# Reshaping a minibinder against a Nitrospira ferritin-like protein

The target is a ferritin-like domain-containing protein from Nitrospira.

Target sequence: MQVLRAKLPASSDEHAIRRRSQAYFACLGRAETVAHHFGQIAQLDSAVCAIMWCMQHSAVGGNSMIGRLVERIRQDEARHVSISRQHAFALGLSRDDYSRLGELVRGGLTRMLENVADSFEDIGIDAGLLFARIKRGAL

Starting binder: MSFSEFKESISSALWEFVEDLIKFLIDIIKNDDLSEKKKKRISGLLYLLSSIVEGEYSITKSSS

A model of the two together, with the target as the first chain:
Amino acid sequence: MQVLRAKLPASSDEHAIRRRSQAYFACLGRAETVAHHFGQIAQLDSAVCAIMWCMQHSAVGGNSMIGRLVERIRQDEARHVSISRQHAFALGLSRDDYSRLGELVRGGLTRMLENVADSFEDIGIDAGLLFARIKRGAL
Amino acid sequence: MSFSEFKESISSALWEFVEDLIKFLIDIIKNDDLSEKKKKRISGLLYLLSSIVEGEYSITKSSS
Repeated sequence: MQVLRAKLPASSDEHAIRRRSQAYFACLGRAETVAHHFGQIAQLDSAVCAIMWCMQHSAVGGNSMIGRLVERIRQDEARHVSISRQHAFALGLSRDDYSRLGELVRGGLTRMLENVADSFEDIGIDAGLLFARIKRGAL
Repeated sequence: MSFSEFKESISSALWEFVEDLIKFLIDIIKNDDLSEKKKKRISGLLYLLSSIVEGEYSITKSSS
């Protein structure tokens, strides 16, 4: 991962992006219980599915290699979301708690992505559609 | 599949996706007449997306 990122053109925003993502994931890593932790994973995976769906339906997804990979990941992520959610419920997470976790996880992710909304538009992704799908959380 | 294998499967798929996305967008940046401003914005986006996947991988690995 770090080797491939080093090949990207320099960005003056790299440091700020890294600090914000580190703070966000540090907050998620401090889940109150193991059940909350798996609920957070399920909600984050669901939001990643929304990002991948938008990538698939953009100019980026027109690349046959990316398109096939995104489709495989979407199918796997849907399965992973279901299993992670069921595991969290089996450990005692309530449906209300799961819903509140989703608001926090998806809201925090959307706020990070809003800072790069123009970049999404630059590669043909409708940022409004993307944010709406992330906020929904379901495939 | 065990739960540990399941967590590794999630992480592997996400790594493959981000790796291929970075390669693809690097090719676009190299072969397009994009302005330096657009190239920097796209680079920032790729950095954020890769950071999200690293964070998800870290959270997934820490659960047991």

The structures and binding effects described here, however plausible, are computed predictions and not measurements.

## The binder's second helix

The first design makes L46Q/I52N/I59Y, and predicted binding worsens. Neither it nor the starting binder settles convincingly on the target, so no contacts explain the loss. Polar amides in place of Leu46 and Ile52 might weaken the binder's hydrophobic packing, but their effect cannot be separated from that of Tyr59. The starting binder remains the incumbent, the best design so far.

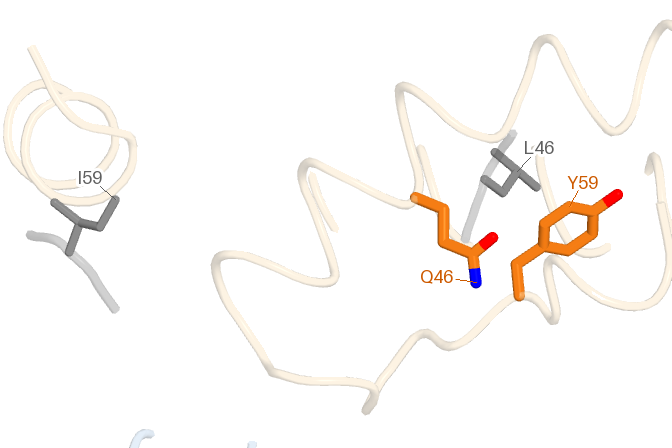
I59Y and L46Q, with the old binder laid onto the new pose and no target residue near enough to draw; in the close-ups, old side chains are gray, new ones orange and target residues blue. In every panel, a dashed line is a polar contact in that particular model; the text counts only contacts that most of the models share.

If you make S63V, predicted binding stays put. A small hydroxyl near the binder's C-terminus gives way to a branched hydrocarbon, but the placement remains uncertain, and the replacement is not kept.

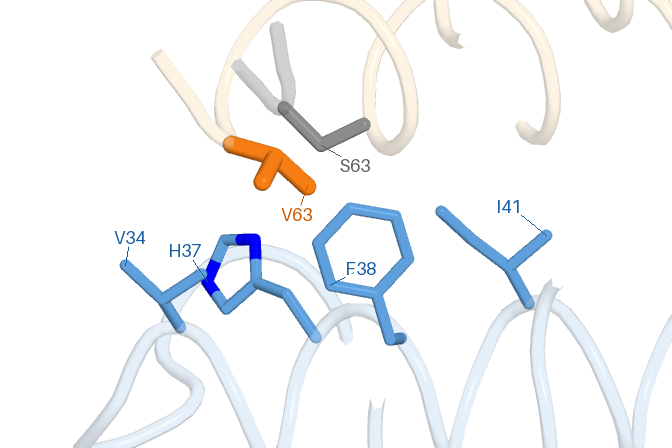
S63V with target Val34, His37, Phe38 and Ile41.

Once R41Q/L49D is made, the binder is expected to grip more loosely than the incumbent. The pair removes a positive charge and puts a carboxylate where a leucine stood. Either could be costly, and without a dependable model of the complex we cannot say which.

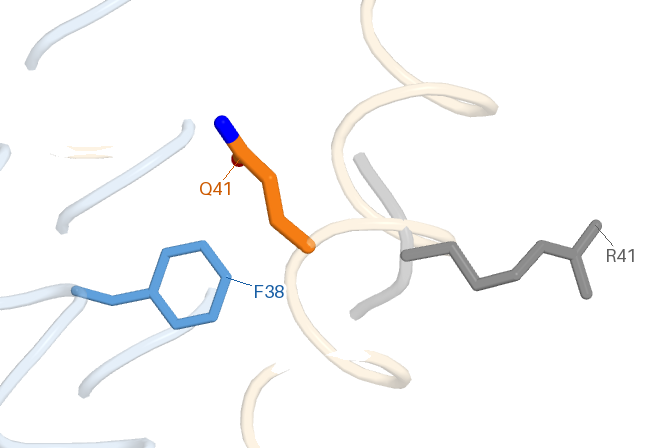
R41Q with target Phe38, the old binder laid onto the new pose.

For Y47P, the predicted consequence is that binding holds, and Tyr47 stays. Proline usually disrupts a helix, so I would not read this as tolerance. A binder with no settled position may simply have little to lose.

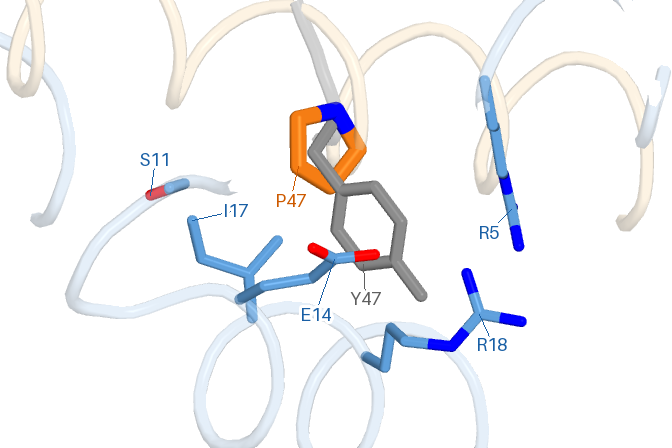
Y47P with target Arg5, Ser11, Glu14, Ile17 and Arg18.

Make E56T/I59L and computed binding stays about level. One replacement removes a negative charge and the other rearranges a hydrophobic side chain. The binder still finds no clear site, and neither is retained.

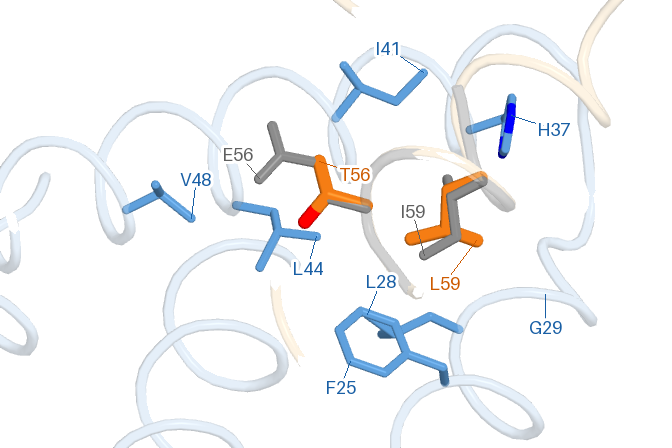
I59L and E56T with target residues including Phe25, Leu28, His37 and Leu44.

## Positions across both helices

With F6I in place, the modelled grip is about as tight as the incumbent's. This trades an aromatic ring early in the first helix for a smaller aliphatic group, with no trustworthy contacts on either side of the comparison.

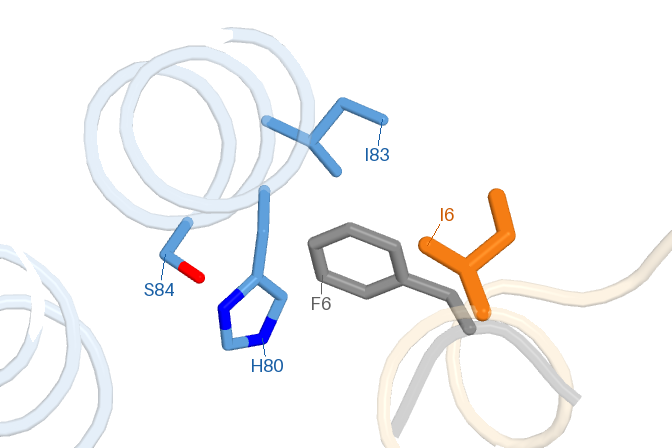
F6I with target His80, Ile83 and Ser84.

Next is E16Y, for which predicted binding holds. Tyrosine offers more packing surface than glutamate and carries no charge, but that is not enough to define a docking position. Glu16 stays.

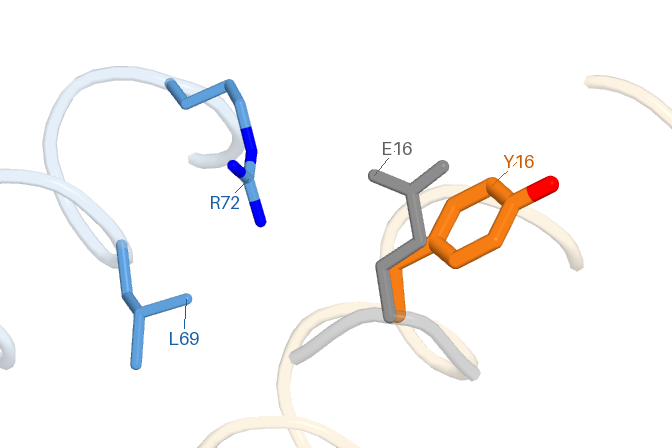
E16Y with target Leu69 and Arg72.

If you make L48A, expected binding barely moves. Cutting leucine back to a methyl group would normally test its contribution to packing, but that test needs a well-defined interface, which is lacking here.

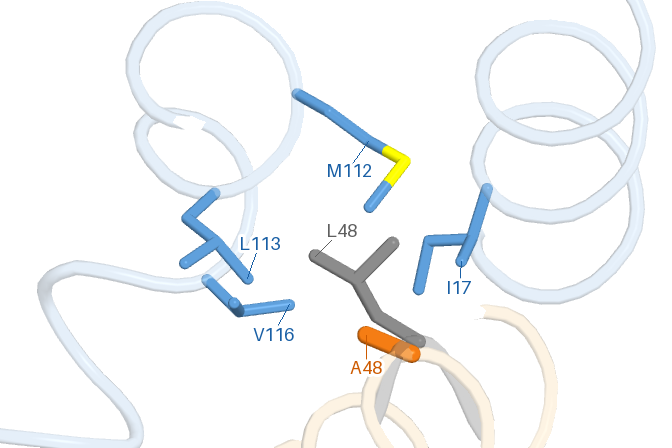
L48A with target Ile17, Met112, Leu113 and Val116.

Once A13V/E56Q is made, the binder is predicted to hold on much as before. Slightly more bulk in the first helix and a neutralized acid in the second leave the complex unresolved, and both are set aside.

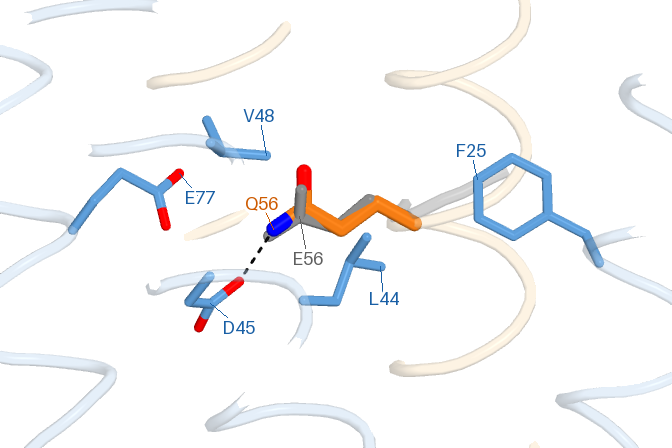
E56Q with target Phe25, Leu44, Asp45, Val48 and Glu77.

In the case of A13R, computed binding holds. A long, positively charged side chain does no more to locate the binder than the valine-containing design did. The starting sequence is still the incumbent.

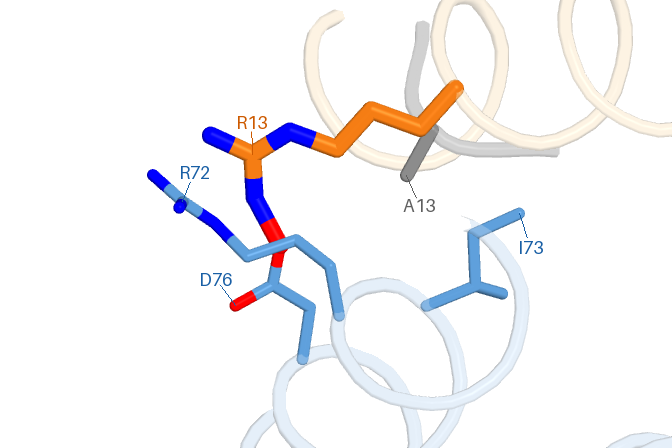
A13R with target Arg72, Ile73 and Asp76.

Make F24Y/S51Q and predicted binding goes up. Where there was no reliable placement, there is now a defined interface. Binder Tyr24 lies against target Val60 and Ile66, while binder Gln51 hydrogen bonds to target Ser21.

Tyrosine keeps phenylalanine's ring and adds a polar tip, which may suit the edge of a hydrophobic patch. Glutamine reaches farther than serine and could help fix the register of the second helix. They arrive together, so neither gets sole credit, and both pass into the new incumbent.

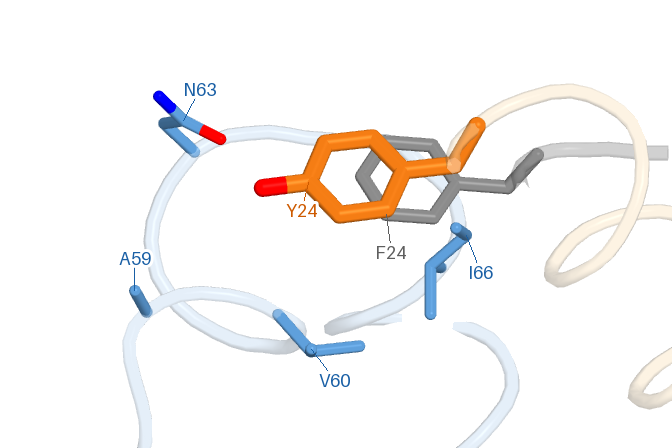
F24Y with target Ala59, Val60, Asn63 and Ile66.

## Where the first helix ends and the second begins

Once K39F/R41D/I52L is made, the predicted grip is far looser than the incumbent's, and the defined placement is lost. In the incumbent, binder Lys39 rests on target Pro9, and binder Ile52 packs against target Leu109 and Met112. Binder Arg41 forms a salt bridge with target Asp122 and meets target Ser119 through packing and a backbone hydrogen bond.

Aspartate at 41 would replace an attraction to Asp122 with a repulsion. That makes it the natural suspect, although the other replacements may contribute.

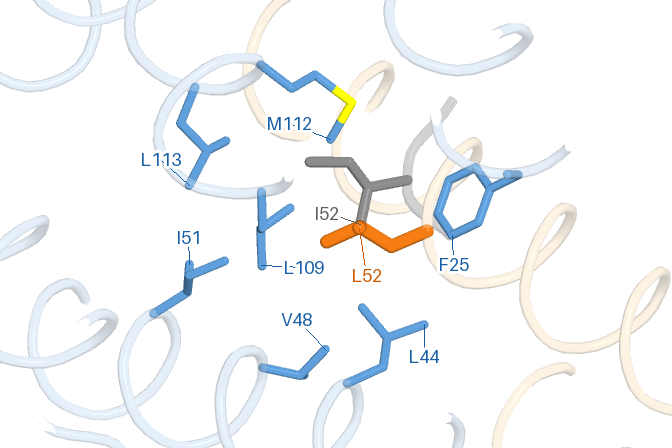
I52L with target residues including Leu44, Val48, Leu109 and Met112.

For I26F, modelled binding holds. Binder Phe26 lies on target Lys7 and Leu8 just as isoleucine did, and elsewhere binder Asp20 gains contact with target Met65. The larger ring appears to fit without finding anything new to cover, so Ile26 is retained.

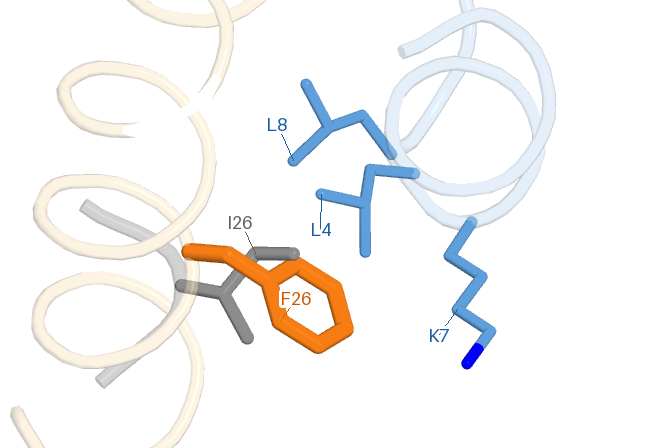
I26F with target Leu4, Lys7 and Leu8.

If you make Y24M/R41N/I42H, predicted binding goes down, and the binder no longer docks convincingly. The design gives up Tyr24's ring against target Val60 and Ile66, along with Arg41's charge beside target Asp122. It also puts a more polar histidine where binder Ile42 packed on target Asp122 and Ile123.

Every design so far that replaces Arg41 has fared worse, which is consistent with a useful salt bridge. None changes that residue alone, however.

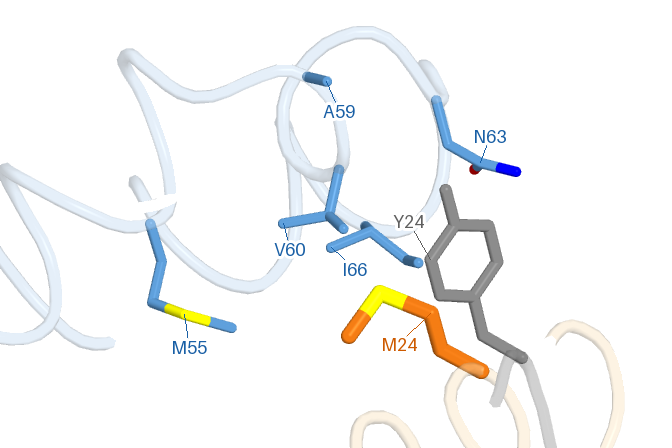
Y24M with target Met55, Ala59, Val60, Asn63 and Ile66.

With I42Y made, the binder is expected to grip far more tightly, and this becomes the incumbent. Isoleucine touched target Asp122 and Ile123, whereas tyrosine in this model packs on Ile123 only. Elsewhere, binder Phe6, Asp20 and Arg41 gain contact with target Asp76, Ile66 and Asp118, respectively. Binder Phe17 leaves target Ile73, and binder Ile26 leaves target Leu8.

The gain belongs to this single replacement, though the contacts do not readily explain its size. A broad ring may cover Ile123 better and seat the whole binder a little differently. Histidine is aromatic too, but it is smaller and more polar, and it came with other replacements.

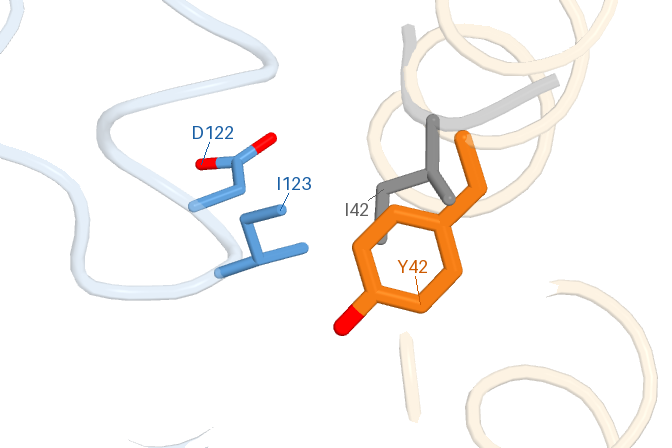
I42Y with target Asp122 and Ile123.

## The helix ends and the face near the binder's termini

The next design carries F6Q/K40D/S63V, and predicted binding improves. Binder Phe6 had packed on target Asp76, Arg79, His80 and Ile83, while Gln6 only grazes the last two. Binder Lys40 had rested on target Pro9. Asp40 instead lies against target Ser11 and Ser12, hydrogen bonding to both the side chain and backbone of Ser12. A short carboxylate suits such a loop, although it comes close to the like charge of target Asp13.

Binder Val63 gives up serine's backbone hydrogen bond to target His37, keeps the packing on His37 and Phe38, and adds target Ile41. Elsewhere, binder Ser43 gains packing and a hydrogen bond to the backbone of target Ser11, and binder Phe3 reaches target His87. Binder Trp15 and Val18 leave target Met1, and binder Lys39 leaves Pro9.

The loop hydrogen bonds and the valine's packing plausibly outweigh the lost ring. S63V alone made no difference earlier, but that binder had no settled site, so the credit remains shared. All three replacements enter the new incumbent.

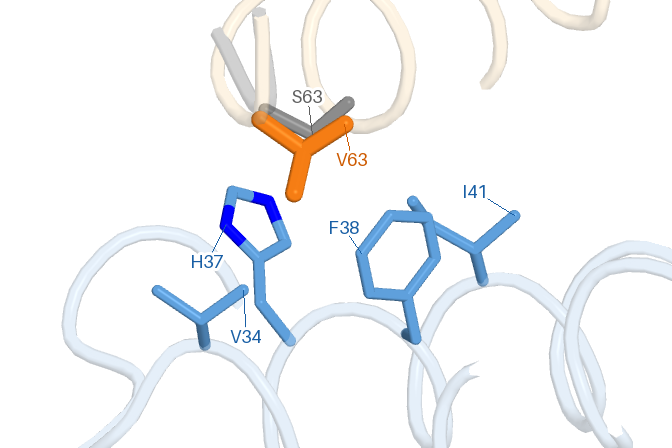
S63V with target Val34, His37, Phe38 and Ile41.

If you make E56K, computed binding goes down. Locally this is surprising. Binder Glu56 packs on target Leu44 and Val48 but sits near the acidic target residues Asp45 and Glu77, and lysine keeps that packing while forming salt bridges to both acids. Binder Gln6 and Ile59 also gain packing, on target His80 and Phe25 respectively.

However, binder Lys7 loses its own salt bridges to Asp45 and Glu77, along with its packing on His80. The likely reading is that the two lysines compete for a site that is already served. The neutral replacements at 56 were tried only before the binder had a defined site, so they cannot show that the negative charge itself is needed. Glu56 stays.

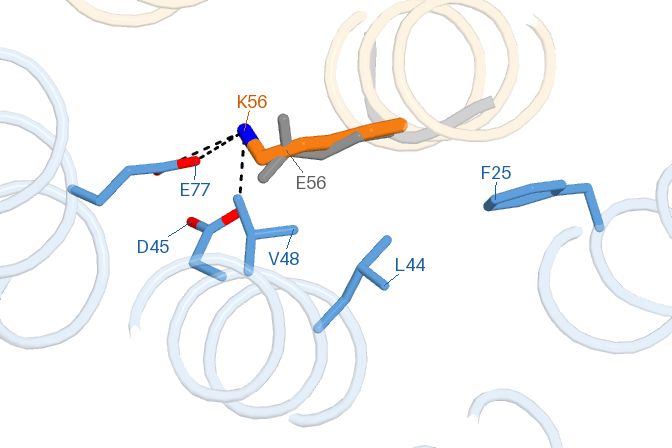
E56K with target Phe25, Leu44, Asp45, Val48 and Glu77.

Once F3Y/G44Q/E56K is made, the predicted grip is far looser than the incumbent's, and the binder shifts on the target. Binder Phe3 nestled among target Phe38, Ile41, His80, Ile83, Ser84 and His87. Tyrosine keeps only Phe38, Ile83 and His87, suggesting that the pocket has little room for a hydroxyl.

Binder Gly44 only brushed target Ser11 and Ile17. Glutamine packs on Ile17 and hydrogen bonds to target Ser12 and Ser119, but its bulk may push the helix out of position. Lys56 again pairs with Asp45 and Glu77, now without touching Val48, and binder Lys7 again loses those acids and His80.

New packing of binder Leu14, Trp15 and Phe17 on target Glu77, Leu4 and Arg72, respectively, does not compensate. The loss exceeds that of E56K alone, which implicates Tyr3, Gln44 or both.

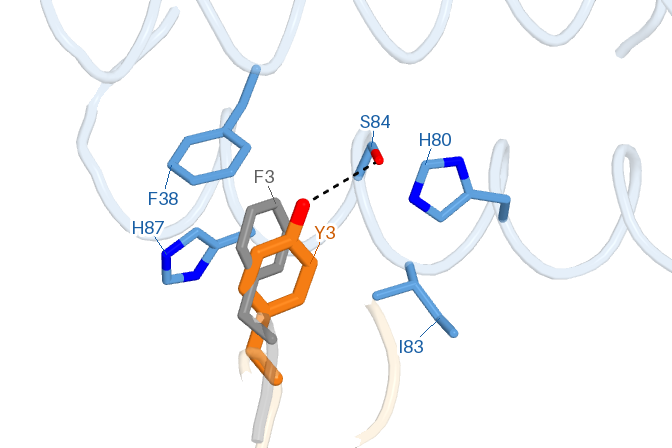
F3Y with target Phe38, His80, Ile83, Ser84 and His87, the old binder laid onto the new pose.

## The interface as a whole

The best design carries F6Q/F24Y/K40D/I42Y/S51Q/S63V. It is predicted to bind far better than the starting binder, with a confidently modelled interface.

Final binder: MSFSEQKESISSALWEFVEDLIKYLIDIIKNDDLSEKKKDRYSGLLYLLSQIVEGEYSITKSVS

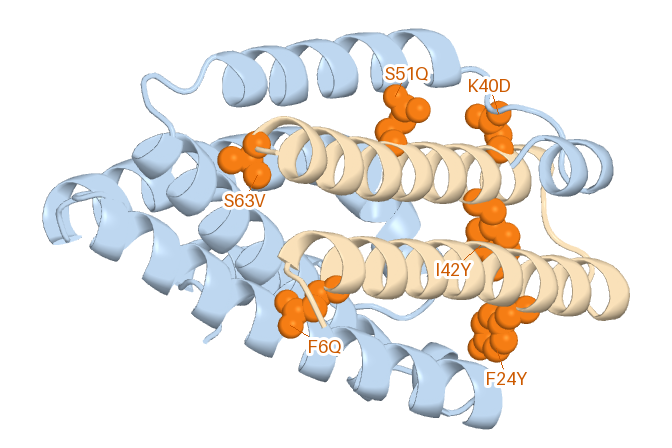
The final complex, with the target pale blue, the binder pale orange and side chains that differ from the start as orange spheres.

The predictions favor two helices presenting hydrophobic side chains to the target. On the binder's first helix, Phe3 fills the pocket around target Phe38 and His80. Leu14 and Phe17 cover target Met52 and its neighbors, and Tyr24 lies on target Val60 and Ile66. On the second, Tyr42 and Leu45 cover target Ile123, Leu48 and Ile52 meet the stretch from target Leu109 to Val116, and Val63 sits against target Phe38 and Ile41. The clearest evidence is for tyrosine at 42, while several of the others rest on modelled contacts alone.

Around this packing, the models favor well-placed polar partners: binder Lys7 for target Asp45 and Glu77, Arg41 for target Asp122, Asp40 and Ser43 for the target's Ser11 loop, and Gln51 for target Ser21. They argue against lysine at 56 and, less cleanly, against losing the positive charge at 41 or enlarging Phe3 and Gly44 together. A new salt bridge is not expected to help if it displaces one the binder already has.